The binder covers a patch of bacterial NrdH-redoxin where a strand runs into a loop bearing a tryptophan and an arginine, with charged side chains from a neighboring loop and helices around it.

Target sequence: MPATTVTLLSRPGCHLCDDARAIVTRVVGEVGGVGFEERSILDDEALLERYRDEIPVVLIDDAVHTIWRVDETRLRSALLEDQ

Starting minibinder, 94 residues: NNHDDKNITAAQAVAFLDSVLKLVKLGQKLVKDVPGPKGRELAKKLDMFEALLKKVKRRAKAAKSKAEVRAIYRKVKIYRKEILNAIDEIKALQ

Predicted structure:
């Protein structure tokens, strides 16, 4: 069971979300020992209300790491610091 | 801006938002000297932050509770970090 989880908050039909997913899944796979999950904000009204203007949102555990575009180097560094 | 999140007022949050908007304007000025697709993408990101910060500023002015103001303030701190990262990237490309 991974100690750290990366969550991608997304929605269907979101091209920025597709770009973010590609980077996140690659970095998570490279670092190893990190969980990945994706949640659509359309499935949860609280998520929609909170994040509608910021998607895609990348969370590390419960903290917002970044919005819109993911920088591979910054994400990798953040995940390595959490180990 | 050194205020404790729990004690921030709507007026203080709006002032903080104005200071972050000034950082966006600085980034927008600097990015004009960055040619090519990286410059265009950074400019677009800064334009998106400007629009988002203006929307969030209106929400801060309309906020009716301390909890709402604190939530806005915490989000703007994240945006400020992202904007500063963008500015650092621009400076590295000059």
């Amino acid at each position: 069971m991974p100690a750290t989880t990366v969550t991608l908050l997304s929605r269907p039909g979101c091209h920025l979300c597709d770009d973010a997913r590609a980077i996140v899944t690659r970095v998570v796979g490279e670092v190893g020992g990190v969980g990945f999950e994706e949640r659509s904000i359309l499935d949860d009204e609280a998520l929609l209300e909170r994040y509608r203007d910021e998607i895609p949102v990348v969370l590390i555990d419960d903290a917002v790491h970044t919005i819109w575009r993911v920088d591979e180097t910054r994400l990798r560094s953040a995940l390595l610091e959490d180990q | 801006n050194n205020h404790d999140d729990k004690n921030i007022t709507a007026a203080q949050a709006v002032a903080f938002l104005d200071s972050v908007l000034k950082l966006v304007k600085l980034g927008q000025k600097l990015v004009k000297d960055v040619p090519g697709p990286k410059g265009r993408e950074l400019a677009k990101k800064l334009d998106m932050f400007e629009a988002l910060l203006k929307k969030v500023k209106r929400r801060a002015k309309a906020a009716k509770s301390k909890a709402e103001v604190r939530a806005i303030y915490r989000k703007v701190k994240i945006y400020r970090k992202e904007i500063l990262n963008a500015i650092d990237e621009i400076k590295a490309l000059q």

All structures and binding outcomes described here were computed, not measured.

Two binder helices met this surface. From helix 2, M48, F49 and L52 gathered around the target's W68, flanked by salt bridges from E41 and K55. Helix 3 ran from the target's E54, past strand residues V64, T66 and I67, to R74. Each round made one mutation in the current lead, the best design up to that point.

## Round 1: position 55

The first mutation, K to R at position 55 in helix 2, was disfavored by the calculation. The lysine had lain against the target's D53 and formed a salt bridge with it. Arginine kept the charge but gave no reliable model of the complex, suggesting that side-chain shape mattered too.

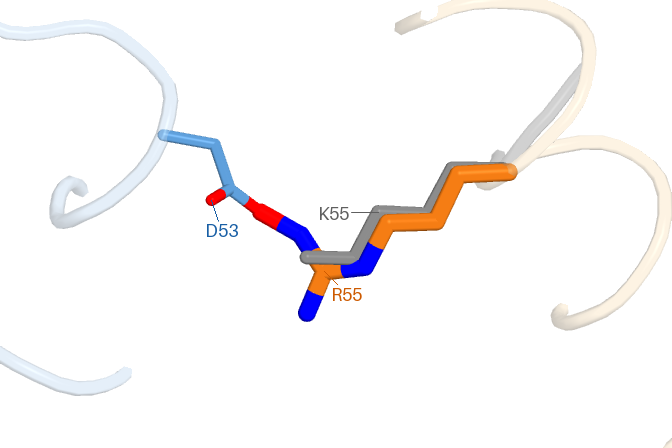
K to R at position 55, with the old side chain in gray, the new one in orange and the target's D53 in blue. Only one of the repeated predictions is pictured each time, with dashes for its possible hydrogen bonds; only those that persist from model to model count as bonds in the text.

## Round 2: position 78

Predicted affinity fell sharply with I to A at position 78, in helix 3. The isoleucine had rested against the target's V64, and the alanine variant could not be placed with confidence. A lone methyl group probably left that hydrophobic contact unfilled.

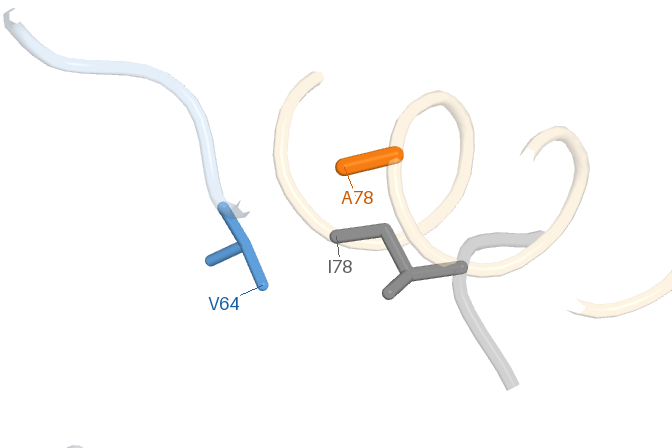
I to A at position 78, beside the target's V64.

## Round 3: position 78

With I to T at position 78, predicted affinity also fell, though less steeply, and the binding geometry was again uncertain. Threonine is branched like isoleucine, which may explain the milder loss, but it is smaller and more polar, a poorer match for the target's V64.

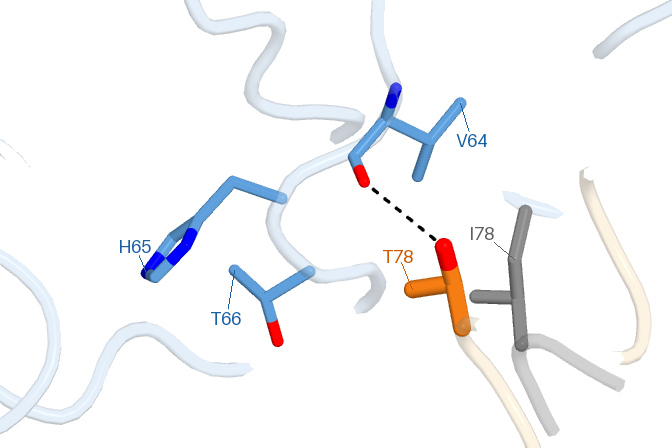
I to T at position 78, with the target's V64, H65 and T66.

## Round 4: position 52

The calculation strongly disfavored L to K at position 52, in helix 2. Leucine had been part of the nonpolar cluster around the target's W68. No dependable arrangement emerged with lysine, plausibly because its charge would be costly to bury there.

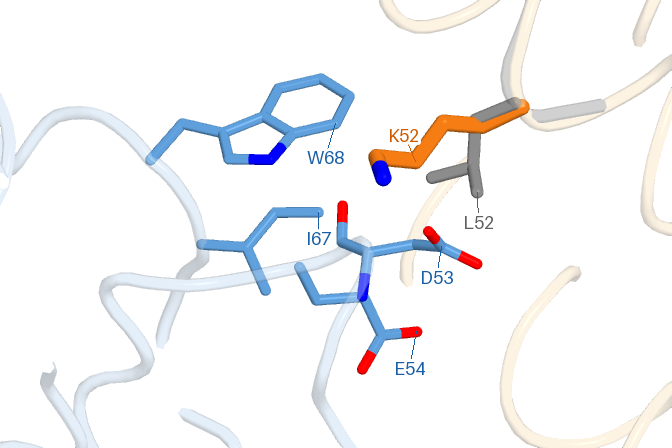
L to K at position 52, overlaid on the earlier design's pose, with the target's D53, E54, I67 and W68.

## Round 5: position 55

Changing K to G at position 55 brought a large fall in predicted affinity. Glycine has no side chain to pair with the target's D53 and tends to destabilize helices. Either could have contributed, but the model was too uncertain to tell. The starting design remained the current lead.

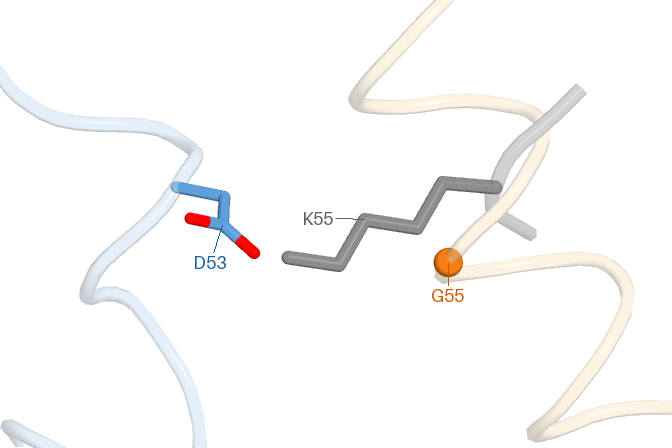
K to G at position 55, near the target's D53.

## Round 6: position 81

With K to R at position 81, in helix 3, predicted affinity rose sharply. Lysine had made no lasting contact, whereas arginine hydrogen-bonded to the backbone of the target's V64 and H65. Its broad guanidinium group seems well suited to a strand's carbonyl oxygens. The target's R74 also gained a hydrogen bond from binder N85 and a salt bridge from binder E89. This variant became the current lead.

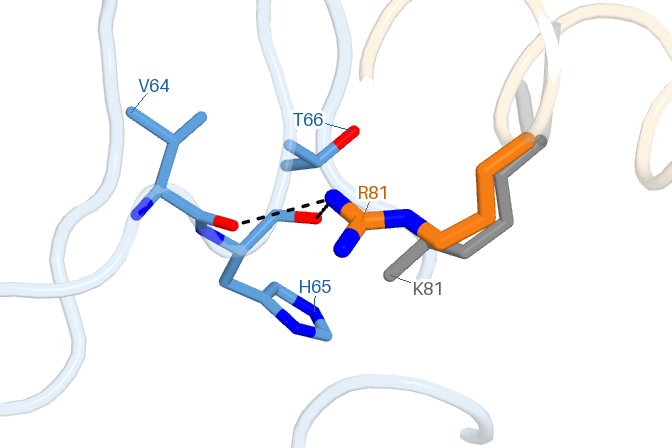
K to R at position 81, with the target's V64, H65 and T66.

## Round 7: position 49

F to Y at position 49, in helix 2, was strongly disfavored by the calculation. Phenylalanine had touched both I67 and W68 on the target, but tyrosine kept only W68. Binder R81 also lost its bond to the target's V64, and binder E82 its close fit against T66. The added hydroxyl may have found no room in this nonpolar spot and shifted the interface.

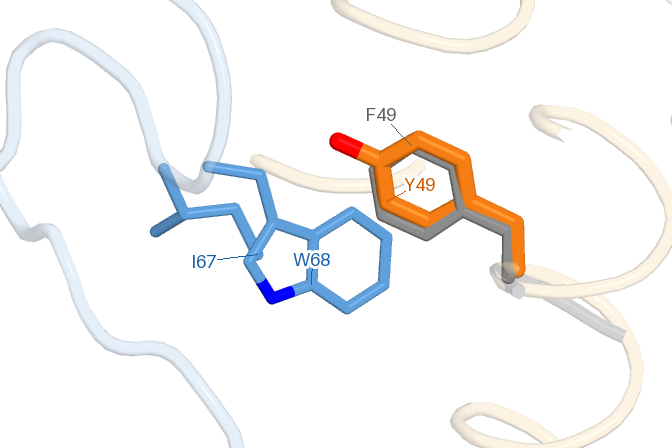
F to Y at position 49, with the target's I67 and W68.

## Round 8: position 69

V to I at position 69, in the binder's helix 3, left predicted affinity about level. Neither side chain engaged the target consistently, so the extra carbon presumably had little to act on. Valine was retained.

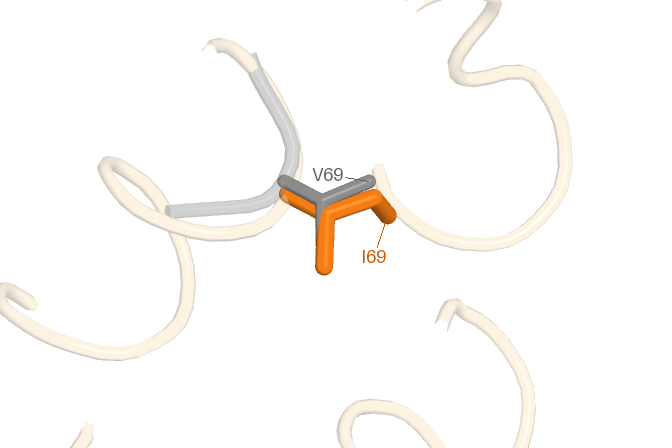
V to I at position 69, with no target residue near enough to draw.

## Round 9: position 82

After E to V at position 82, in helix 3, predicted affinity fell a long way. Glutamate had leaned on the target's T66 and hydrogen-bonded to it, while the valine variant had no trustworthy placement. Valine is short and branches next to the backbone, so it may have both lacked reach and strained the helix.

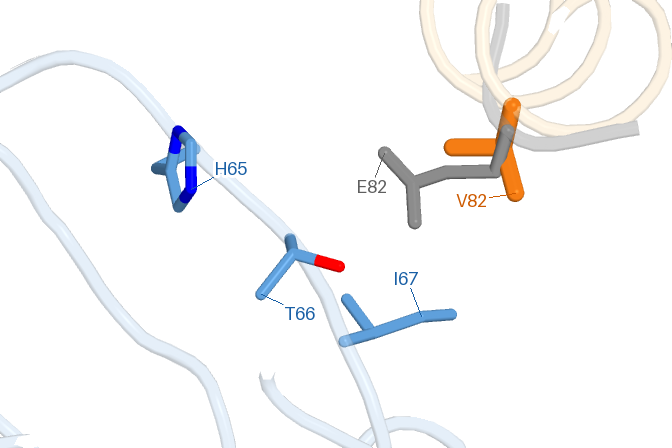
E to V at position 82, overlaid on the earlier design's pose, with the target's H65, T66 and I67.

## Round 10: position 45

The calculation strongly favored K to Y at position 45, in helix 2. Lysine had only grazed the target's W68 and R69, but tyrosine settled against both. An aromatic ring offers a broad face to tryptophan and arginine, and removing a positive charge near R69 probably helped as well.

Around the target's R69, binder E89 gained a salt bridge, K44 no longer held a like charge nearby, and E41 lost its snug contact. The current lead now carried Y45 and R81.

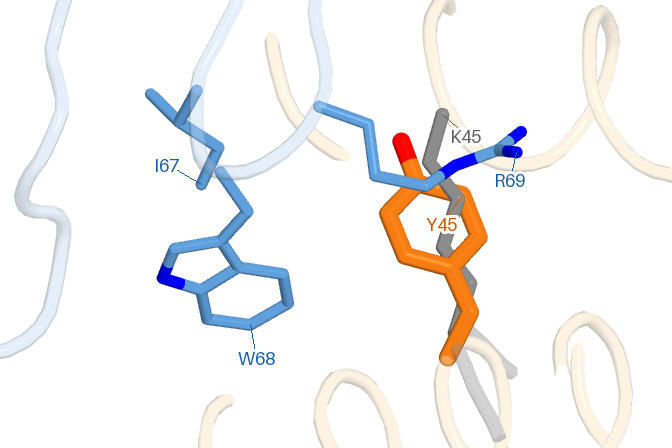
K to Y at position 45, with the target's I67, W68 and R69.

## Round 11: position 45

Y to D at position 45 made predicted affinity fall. Aspartate stayed against the target's R69 and formed a salt bridge, but contact with W68 disappeared, as did binder E89's bridge to R69. A complementary charge apparently could not replace the ring.

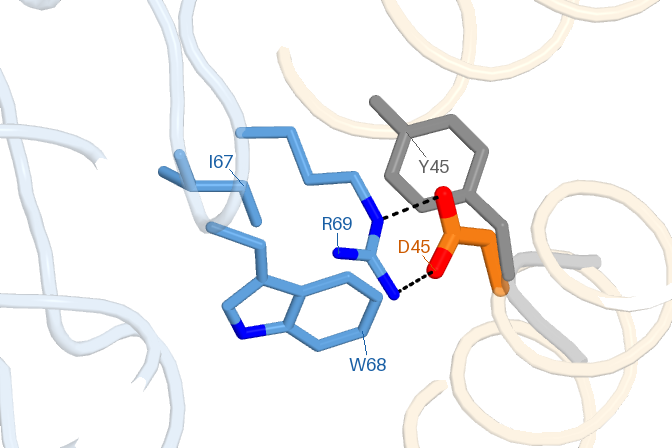
Y to D at position 45, with the target's I67, W68 and R69.

## Round 12: position 81

R to V at position 81 was disfavored by the calculation. Valine's side chain cannot donate hydrogen bonds, so those to the backbone of the target's V64 and H65 were lost, leaving a faint contact with R74. A new salt bridge from binder E82 to R74 evidently did not compensate.

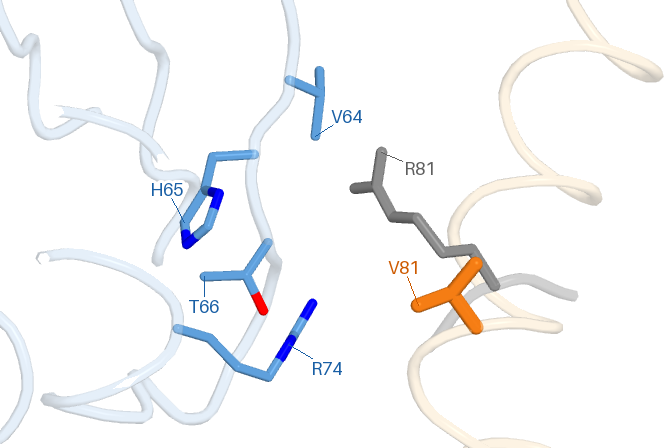
R to V at position 81, with the target's V64, H65, T66 and R74.

## Round 13: position 81

Predicted affinity likewise fell with R to W at position 81. Like valine, tryptophan lost the backbone bonds and merely brushed the target's R74, while binder E82 paired with that arginine. Similar results from a small and a large residue pointed to R81's hydrogen bonding, more than its bulk.

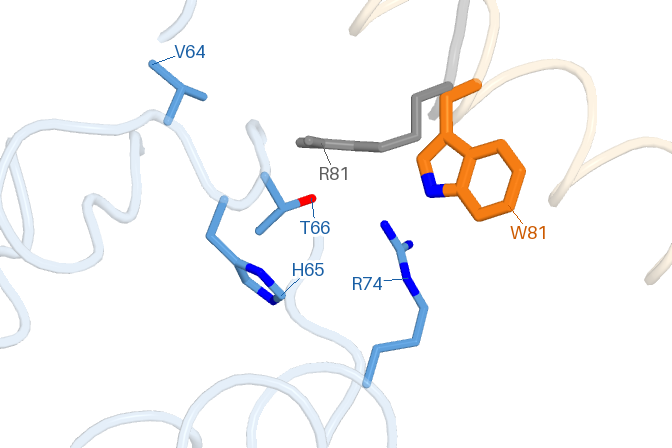
R to W at position 81, with the target's V64, H65, T66 and R74.

## Round 14: position 88

The calculation was essentially indifferent to D to E at position 88, in helix 3. The side chain grew longer and kept its charge, but neither version held a contact with the target. The current lead was unchanged.

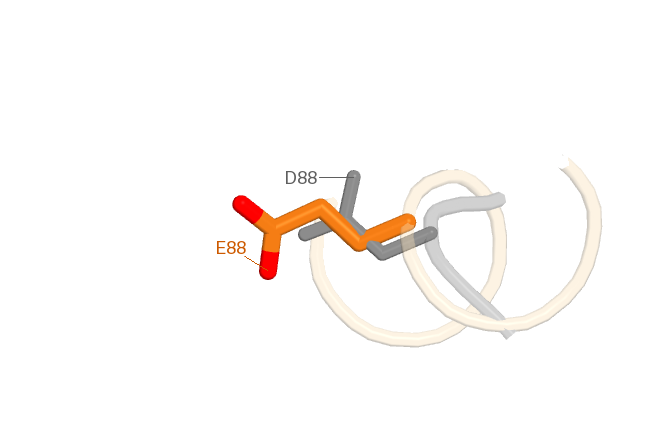
D to E at position 88, with no target residue near enough to draw.

## Round 15: position 42

Predicted affinity hardly moved with L to D at position 42, in helix 2. Leucine had skimmed the target's R69, and aspartate formed a salt bridge with it. However, binder E41 and E89 lost their own bridges to R69, so the arginine seems simply to have traded partners. The mutation was not kept.

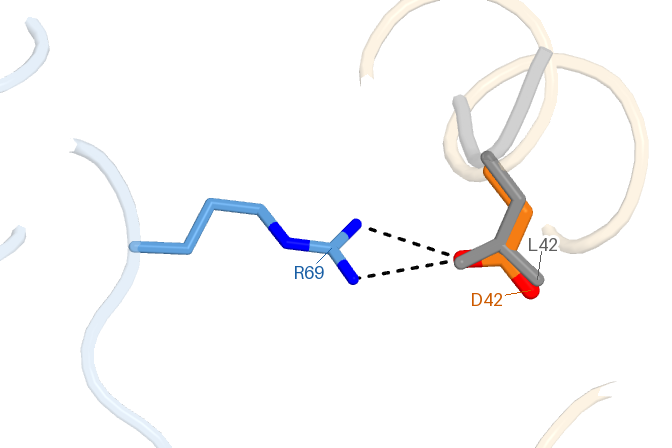
L to D at position 42, beside the target's R69.

## Round 16: position 85

N to D at position 85, in helix 3, was heavily disfavored by the calculation. Asparagine had fitted against the target's R74 with hydrogen bonding that involved the backbone. Aspartate replaced this with a salt bridge, and binder E82 also bridged to R74. The contacts do not readily explain so large a loss, though a close neutral fit may have been worth more than acids sharing an arginine.

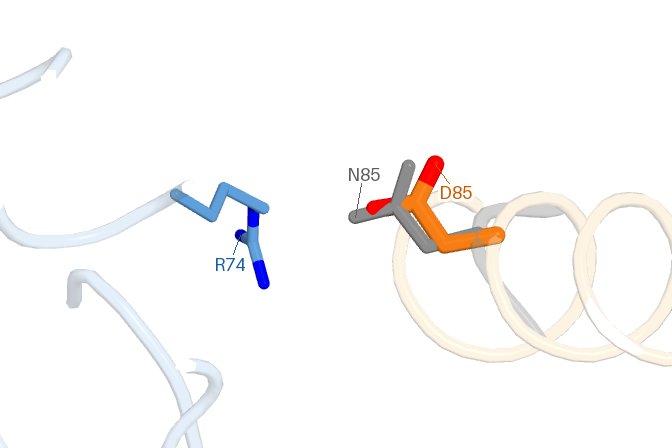
N to D at position 85, beside the target's R74.

## Round 17: position 82

With E to L at position 82, predicted affinity rose. Leucine gave up the hydrogen bond to the target's T66 but still nestled against it. It reaches farther than valine, suits a helix better, and is cheaper to shield from water than glutamate, which could explain both results at this position. The mutation was kept, although binder E89 again came near the like-charged target D71.

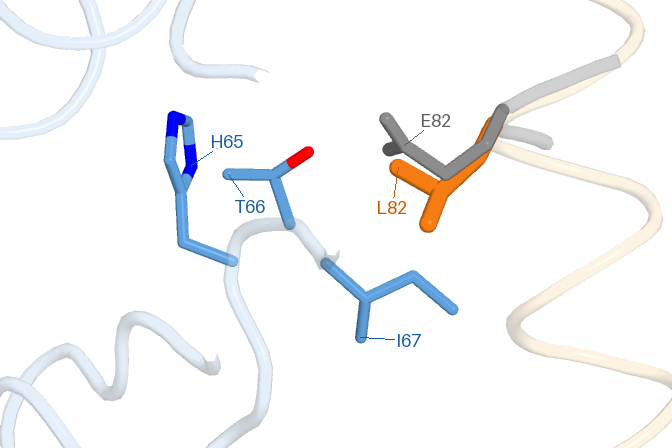
E to L at position 82, with the target's H65, T66 and I67.

## What this target asks of a binder

The best design combined Y45, R81 and L82, and its predicted affinity stood far above that of the start, with a confidently modelled interface.

Final sequence: NNHDDKNITAAQAVAFLDSVLKLVKLGQKLVKDVPGPKGRELAKYLDMFEALLKKVKRRAKAAKSKAEVRAIYRKVKIYRRLILNAIDEIKALQ

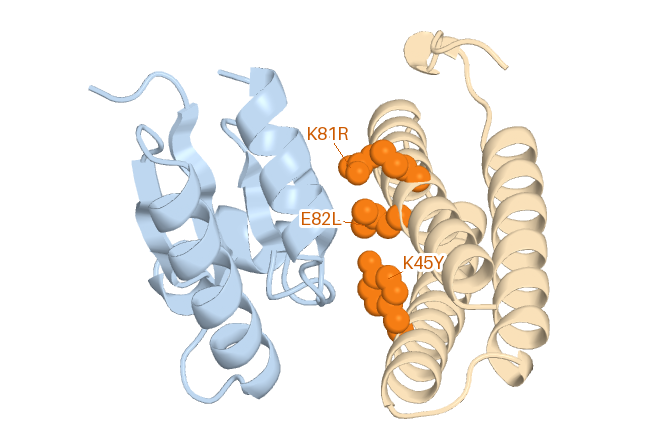
The final complex, with the target in pale blue, the binder in pale orange and side chains that differ from the start as orange spheres.

The predictions favor a nonpolar cluster around the target's W68: phenylalanine at binder position 49, leucine at 52 and a tyrosine at 45 that also covers R69. Along the target's strand, they favor isoleucine at 78 against V64, leucine at 82 against T66, and arginine at 81 to bond with the backbone. At the edges, they prefer lysine at 55 for the target's D53 and neutral asparagine at 85 for R74. Binder M48 beside the target's W68, and K75 and Y79 beside E54, also carry contacts but were never varied.

The calculations argue against adding a charge or hydroxyl at the core positions 52 and 49, using short side chains at 78 or 82, or giving up the backbone bonds at 81. Nor do they reward extra acids opposite the target's arginines: at 42, 45 and 85, each formed a salt bridge, and none raised predicted affinity.